Interviewer: The target is Extensin, from Betaproteobacteria, possibly a single domain of it: MKYFTLLQTLPEGRIYQTDLTPVVQFQDWLDDFEELLRQSPRFATVCTPMRLDKSPEQRTADRKLYLDWIRAHQPQLDAQCAAMLMVEPDPEIFAELQQQSSKLAVSLNVRYTLARTQDEALQLAAQALKQQFGA

The starting binder is a nanobody, numbered sequentially along its chain: EVQLVESGGGVVQPGGSLRLSCAASGFRFSIYTMSWVRQAPGKGPEWVSSIFGYSGTILYADSVKGRFTISRDNSKNTLYLQMNSLRPEDTALYYCARDLGHLFLSPINVSSQGTLVTVSS

This is the structural model for those sequences.
Amino acid sequence: MKYFTLLQTLPEGRIYQTDLTPVVQFQDWLDDFEELLRQSPRFATVCTPMRLDKSPEQRTADRKLYLDWIRAHQPQLDAQCAAMLMVEPDPEIFAELQQQSSKLAVSLNVRYTLARTQDEALQLAAQALKQQFGA
Amino acid sequence: EVQLVESGGGVVQPGGSLRLSCAASGFRFSIYTMSWVRQAPGKGPEWVSSIFGYSGTILYADSVKGRFTISRDNSKNTLYLQMNSLRPEDTALYYCARDLGHLFLSPINVSSQGTLVTVSS
Repeated sequence: MKYFTLLQTLPEGRIYQTDLTPVVQFQDWLDDFEELLRQSPRFATVCTPMRLDKSPEQRTADRKLYLDWIRAHQPQLDAQCAAMLMVEPDPEIFAELQQQSSKLAVSLNVRYTLARTQDEALQLAAQALKQQFGA
Repeated sequence: EVQLVESGGGVVQPGGSLRLSCAASGFRFSIYTMSWVRQAPGKGPEWVSSIFGYSGTILYADSVKGRFTISRDNSKNTLYLQMNSLRPEDTALYYCARDLGHLFLSPINVSSQGTLVTVSS
């Protein structure tokens, strides 16, 4: 997988890092995520801070592709993905994300979680894996 | 209070030039992507150009490439659009907008009211 890197293996599952910044064709990232679903029965993801150099029109199209893909894979995500962590160190952007992204998570029943640092994201991902898959 | 206030609209003949300004307040201007959007009478919004906060990358719609120049002055919290070689089809309400370049945020989350640009003889 080009866009997902294994960070850590725990008894409860694996944690992968992803970065959307270098992704030119959003479908390529989705294809890798689908491969992740095939390879990893228990996982969480940590996304690096997001600053996408795409037009509003392209981001709207990518967002639609993403939401459609999530919906099509909802049973697999529910069974396999304990959390999707987003790292955002900037407090102003973090507040904006917290307000808007929680509406998306409720609407799609996907567990998006914000963290201020990489270390916090890893800790939250490990906690989410233990909560969902732990004995 | 987040505010975007644009100015510089007016009436100009074909082939003329105008410079639009957008003054920003109430937020950290330098970290946001700033965009110009226009709406011609009876049409929906059309994206014109963006300048990205972190990267400084600039994008233009094909319809304005080579004629319009976007710029920003972070020390003055001001966005600019230099419009050259204006055509009648550039007639529209022009407004500025701020954005974060994030997949989960709405592409445009704050915008100004707009300044009218009319290109006619």

All structures and outcomes here are computed predictions, untested by experiment.

The first step is p.Leu103Gln. Binder Leu103 rests against target Leu20, Phe26, Asp62 and Arg63, with a backbone hydrogen bond to that arginine. Would the substitution disrupt binding?

Designer: No, predicted binding looks undisturbed. The glutamine touches target Leu20 and Leu52, hydrogen-bonds to Asp62 and pairs backbones with Met50, while binder Phe104 changes some partners. Gains and losses may cancel. The starting design remains the current lead.

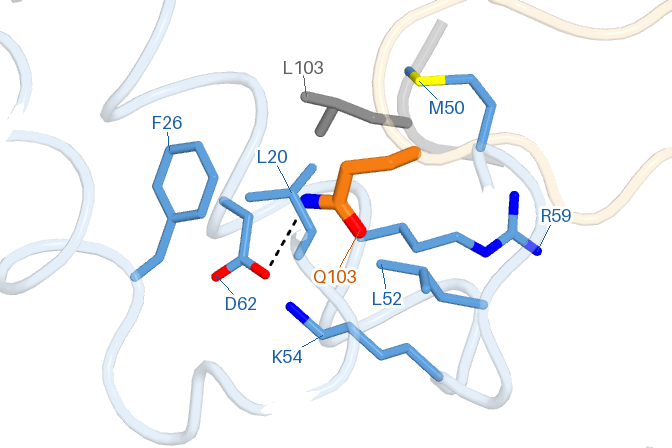
Binder p.Leu103Gln, old side chain gray and new orange, with target residues including Leu20, Met50, Leu52 and Asp62 in blue. The close-ups each come from a single predicted structure, whose polar contacts are dashed; the text follows the consensus of the predictions, so the two can differ.

Interviewer: Binder Thr57 hydrogen-bonds to target Asp53. Is p.Thr57Arg worth synthesizing if my goal is tighter binding?

Designer: Probably not; modelled binding looks unchanged. Arginine forms a salt bridge with the same aspartate, apparently trading one polar contact for another of similar value. Threonine stays.

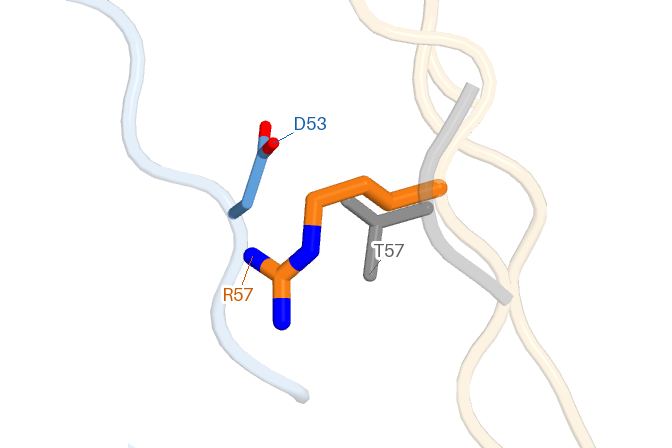
Binder p.Thr57Arg beside target Asp53.

Interviewer: Binder Ser106 only grazes target Arg63 and Gln100. Is p.Ser106Thr harmful or helpful?

Designer: Neither, the prediction suggests. Threonine finds no lasting contact, so this position probably contributes little. Serine stays.

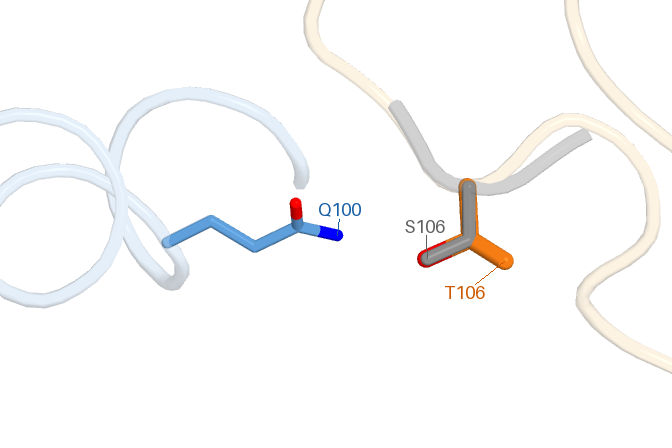
Binder p.Ser106Thr with target Gln100.

Interviewer: Binder Asn109 hydrogen-bonds to target Glu96. What happens to affinity with p.Asn109Arg?

Designer: Predicted affinity holds steady. Arginine loses that bond and finds no stable partner, while binder His102 gains a backbone hydrogen bond to target Arg59. The original bond seems dispensable or compensated for, and the current lead is unchanged.

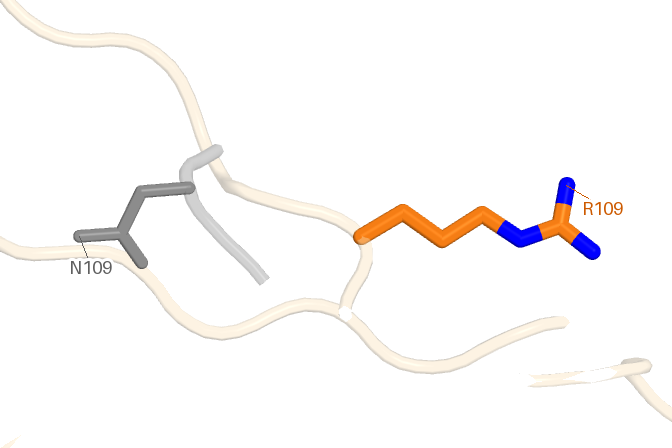
Binder p.Asn109Arg, with the old binder laid onto the new pose and no target residue near enough to draw.

Interviewer: Binder Ile108 has no consistent contact with the target. Does p.Ile108Val weaken or strengthen binding?

Designer: Neither; computed binding is steady. Valine is equally disengaged, which probably explains why losing a carbon goes unnoticed. Isoleucine stays.

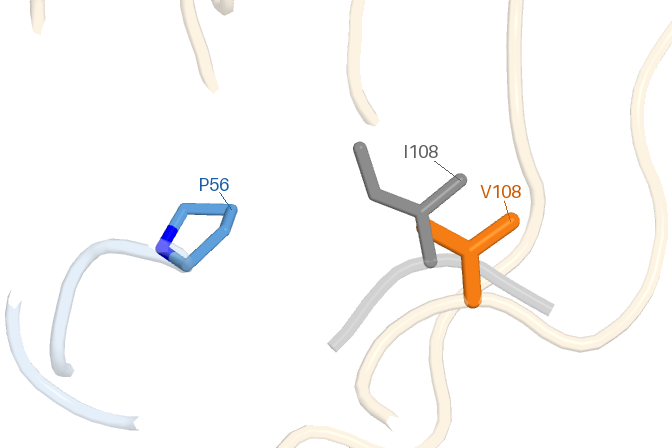
Binder p.Ile108Val with target Pro56.

Interviewer: Binder Tyr54 lies against target Arg51 and Ile93 and hydrogen-bonds to the arginine. Would p.Tyr54Asn disrupt binding?

Designer: No, it looks undisturbed in the prediction. Asparagine only brushes target Arg51, but binder Ile31 picks up a backbone hydrogen bond to that residue, perhaps offsetting the missing ring. The substitution is not kept.

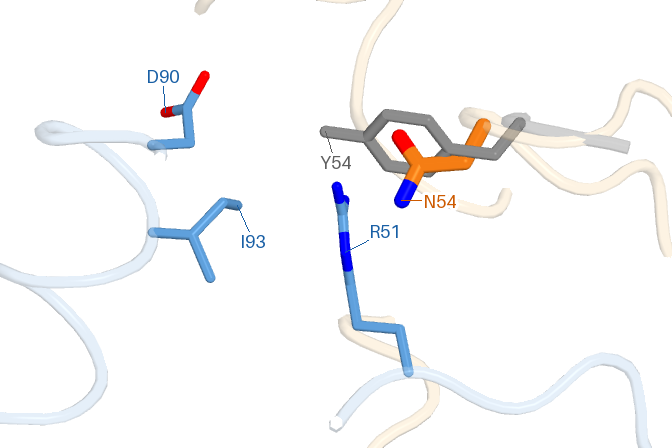
Binder p.Tyr54Asn with target Arg51, Asp90 and Ile93.

Interviewer: Binder His102 sits against target Met50 and Leu97. Is p.His102Met worth making for tighter binding?

Designer: Probably not; no real change is predicted. Methionine keeps both contacts and adds target Arg51. Either side chain seems to fill the space adequately, and histidine stays.

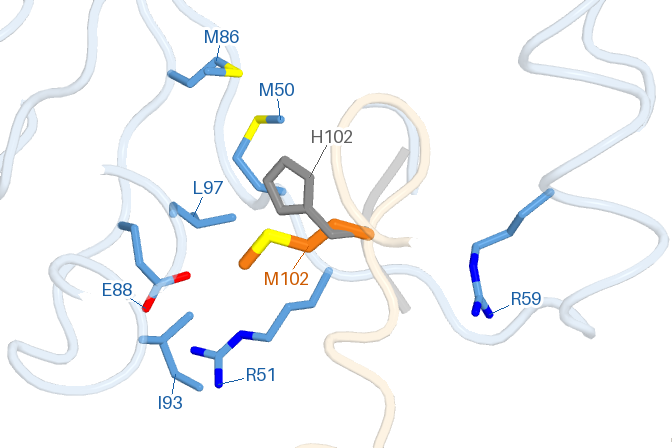
Binder p.His102Met among target residues including Met50, Arg51 and Leu97.

Interviewer: Binder Leu105 touches target Leu97 and Gln100. Is p.Leu105Phe harmful or helpful?

Designer: Neither, as modelled. The ring additionally reaches target Met86, Ser101 and Leu104, while binder Pro107 loses contact with target Pro56. Fitting the extra bulk may cost as much as it brings, so leucine stays.

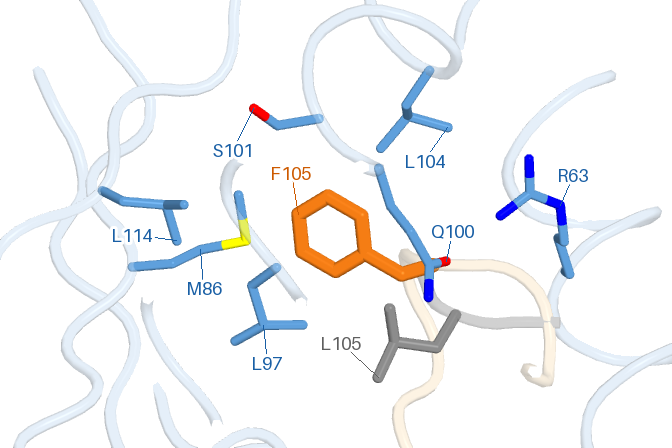
Binder p.Leu105Phe among target residues including Met86, Leu97, Gln100, Ser101 and Leu104.

Interviewer: Binder Gly101 shares a backbone-to-backbone hydrogen bond with target Leu52. What happens to affinity when p.Gly101Asn is introduced?

Designer: Predicted affinity rises. Asparagine preserves that bond, nestles against target Arg51 and Leu52, and hydrogen-bonds to Asp53. Its short amide side chain can both donate and accept hydrogen bonds, which likely suits this polar target loop. This variant becomes the current lead.

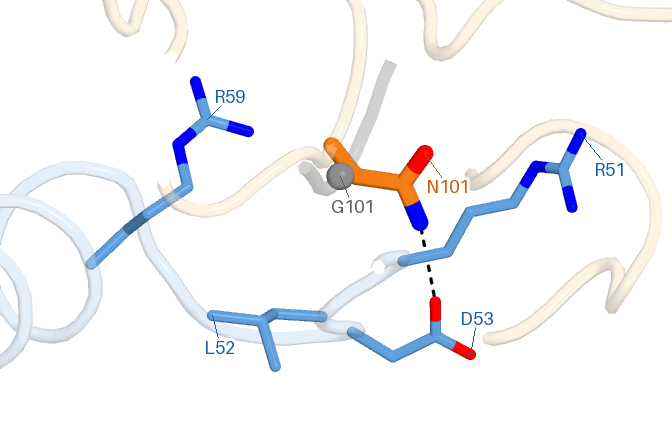
Binder p.Gly101Asn with target Arg51, Leu52, Asp53 and Arg59.

Interviewer: In that lead, binder Tyr32 touches target Glu92 and Ile93 and hydrogen-bonds to the glutamate. Does p.Tyr32Lys weaken or strengthen binding?

Designer: It strengthens predicted binding by a large margin. Lysine forms salt bridges with target Asp90 and Glu92, while binder Arg28 gives up its bridge to the former and its packing against the latter. Binder His102 also gains contact with target Ile93, which binder Ile31 leaves. Position 32 is plausibly a better place from which to offer this acidic patch a positive charge. Lys32 joins Asn101 in the current lead.

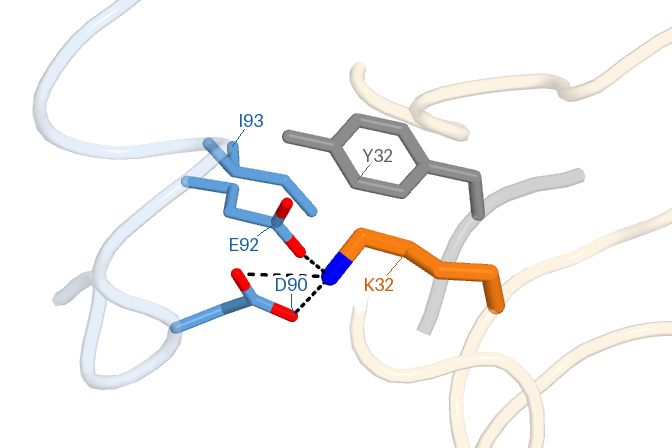
Binder p.Tyr32Lys with target Asp90, Glu92 and Ile93.

Interviewer: Binder Leu103 now lies among target Phe26, Met50, Leu52, Arg63 and Tyr66, pairing backbones with the methionine. Would p.Leu103Phe disrupt binding?

Designer: No, modelled binding looks undisturbed. Phenylalanine retains those contacts and adds target Leu20 and Asp62. The pocket appears to have room for a ring without rewarding it, so leucine stays.

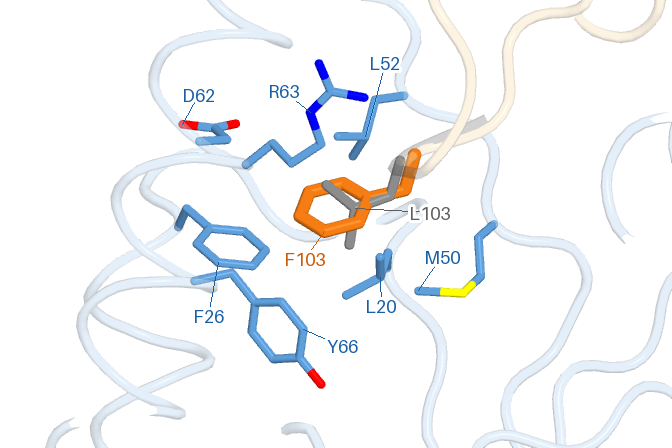
Binder p.Leu103Phe with target Leu20, Phe26, Met50, Leu52, Asp62, Arg63 and Tyr66.

Interviewer: Binder Asn101 now touches target Arg51 and hydrogen-bonds to Asp53, Arg59 and the Leu52 backbone. Is the reversion p.Asn101Gly worth synthesizing for tighter binding?

Designer: No, it is predicted to bind far worse. Glycine has only a backbone bond to target Leu52. Binder His102 also loses target Ile93, and binder Leu103 loses its backbone pairing with target Met50. The asparagine probably both grips the target and holds neighbouring binder residues in place. It stays.

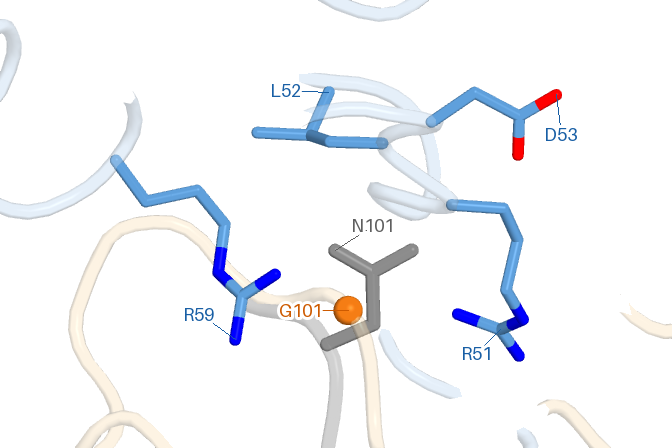
Binder p.Asn101Gly with target Arg51, Leu52, Asp53 and Arg59.

Interviewer: Binder Tyr54 hydrogen-bonds to target Asp90 in the current lead. Is p.Tyr54Arg harmful or helpful?

Designer: Neither, according to the prediction. Arginine settles on no target partner despite the nearby acid. As with asparagine earlier, the tyrosine's contacts appear expendable, but nothing is gained and it stays.

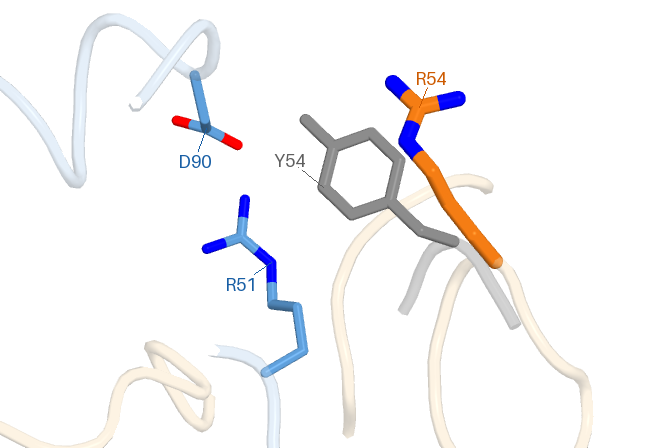
Binder p.Tyr54Arg with target Arg51 and Asp90.

Interviewer: Binder Arg28 now just skims target Glu92. What happens to affinity with p.Arg28Lys?

Designer: Computed affinity holds steady. The new lysine makes no persistent contact, perhaps because binder Lys32 already serves the acidic patch. The current lead keeps arginine.

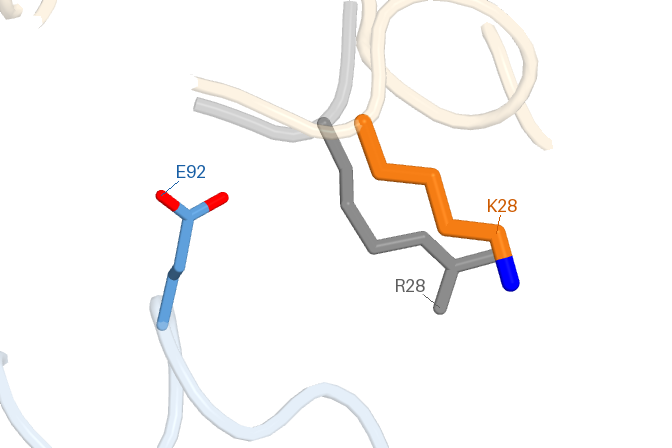
Binder p.Arg28Lys with target Glu92.

Interviewer: Binder Leu100 leans on target Ile93 and Glu96. Does p.Leu100Val weaken or strengthen binding?

Designer: It weakens predicted binding. Valine keeps target Ile93 but loses Glu96, and binder Asn101 loses its hydrogen bond to target Arg59. Being shorter and branched closer to the backbone, valine probably spans less of the target helix and may nudge the binder loop. Leucine stays.

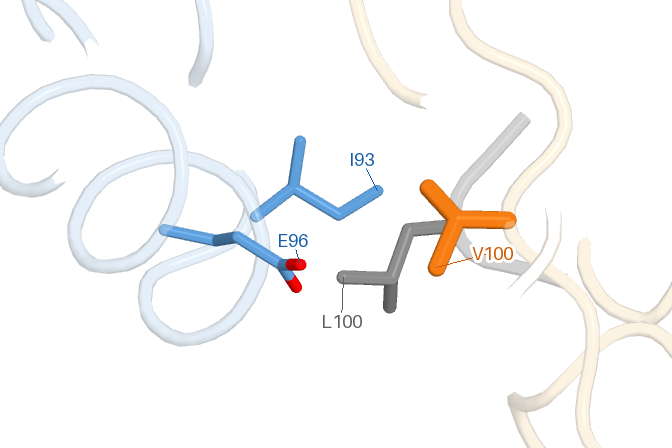
Binder p.Leu100Val with target Ile93 and Glu96.

Interviewer: Binder Phe104 is surrounded by target Met50, Tyr66, Leu67, Met86 and Tyr112, with a backbone hydrogen bond to Arg63. Would p.Phe104Ser disrupt binding?

Designer: Yes, binding is expected to weaken. Of those contacts, only the backbone bond survives. Small, polar serine likely leaves a hydrophobic pocket unfilled, so phenylalanine is retained.

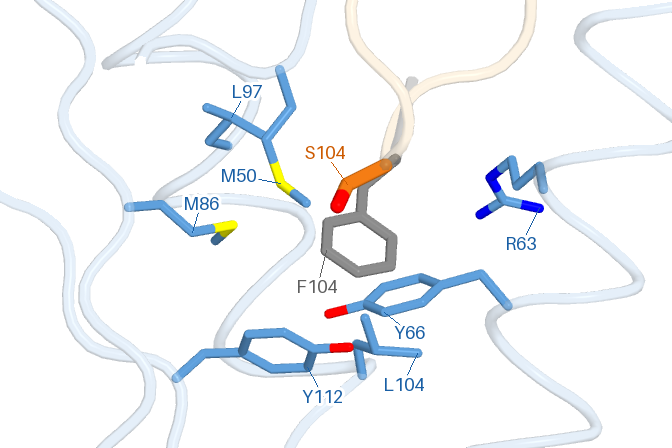
Binder p.Phe104Ser among target residues including Met50, Arg63, Tyr66, Met86 and Tyr112.

Interviewer: Binder Leu105 now rests on target Glu96 and Leu97. Is p.Leu105Tyr worth making if I want tighter binding?

Designer: No, its predicted binding is much worse, and leucine stays. Tyrosine keeps both contacts, adds target Gln100 and hydrogen-bonds to the Leu97 backbone, so its own contacts don't explain the drop. However, binder Asn101 loses its bond to target Arg59 and holds target Leu52 through its backbone instead, hinting at a shifted loop. Phenylalanine is tolerated here in the starting design, so the cause could be the hydroxyl or a less accommodating current lead.

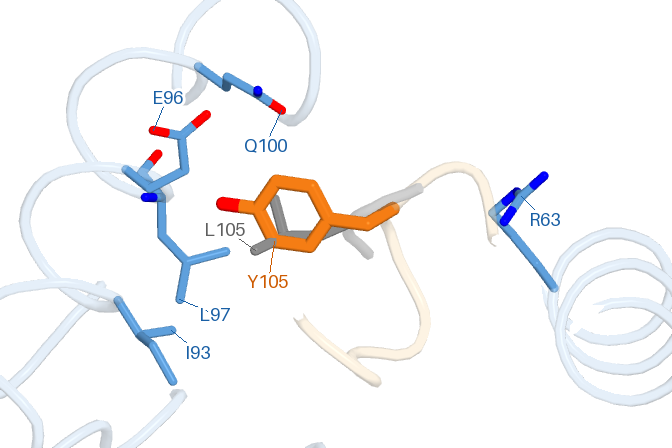
Binder p.Leu105Tyr with target Arg63, Ile93, Glu96, Leu97 and Gln100.

Interviewer: Binder Ile31 makes only glancing contact with target Asp90. Is p.Ile31Thr harmful or helpful?

Designer: Helpful, the prediction suggests. Threonine's contact with that aspartate is just as faint, so the contacts offer no explanation. A smaller, polar residue may simply suit the edge of an acidic patch. This variant becomes the current lead.

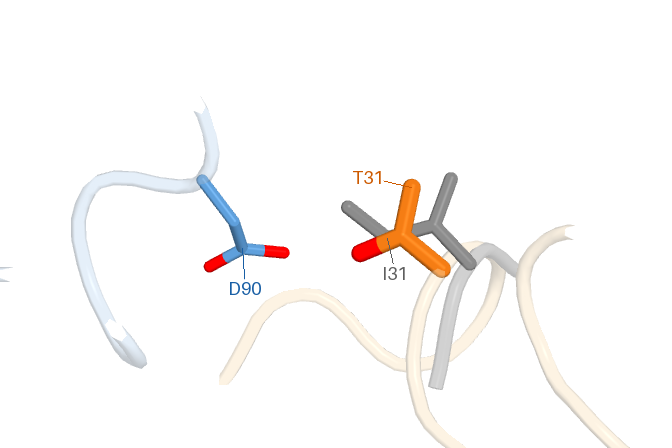
Binder p.Ile31Thr with target Asp90.

Interviewer: Which design comes out best across these steps?

Designer: The one carrying p.Ile31Thr, p.Tyr32Lys and p.Gly101Asn. Its interface is confidently modelled, and it is predicted to bind far better than the start. Its sequence is: EVQLVESGGGVVQPGGSLRLSCAASGFRFSTKTMSWVRQAPGKGPEWVSSIFGYSGTILYADSVKGRFTISRDNSKNTLYLQMNSLRPEDTALYYCARDLNHLFLSPINVSSQGTLVTVSS

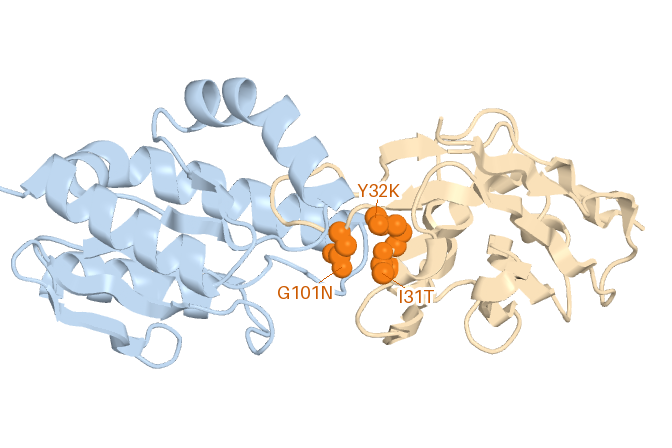
The final complex, target pale blue and binder pale orange, with the side chains changed by p.Ile31Thr, p.Tyr32Lys and p.Gly101Asn as orange spheres.

Interviewer: What does this target want from a binder?

Designer: The predictions favor an interface carried by the binder loop from Asp99 to Pro107, supported by lysine at 32 facing target Asp90 and Glu92, with threonine preferred to isoleucine at 31. Within the loop, they favor asparagine at 101 to hydrogen-bond with target Leu52, Asp53 and Arg59. Around it they favor hydrophobic side chains: leucines at binder positions 100 and 105 against the target helix bearing Ile93, Glu96 and Leu97, and phenylalanine at binder position 104 in the pocket lined by target Met50, Tyr66, Leu67 and Met86. Binder positions 102 and 103 are closely engaged but accept the alternatives tried.

The substitutions to avoid are glycine at 101, valine at 100, serine at 104 and tyrosine at 105. Arginine at binder positions 54, 57 or 109 brings no predicted gain, so positive charge seems to help only where it is well placed, and extra contacts alone are no promise of tighter predicted binding.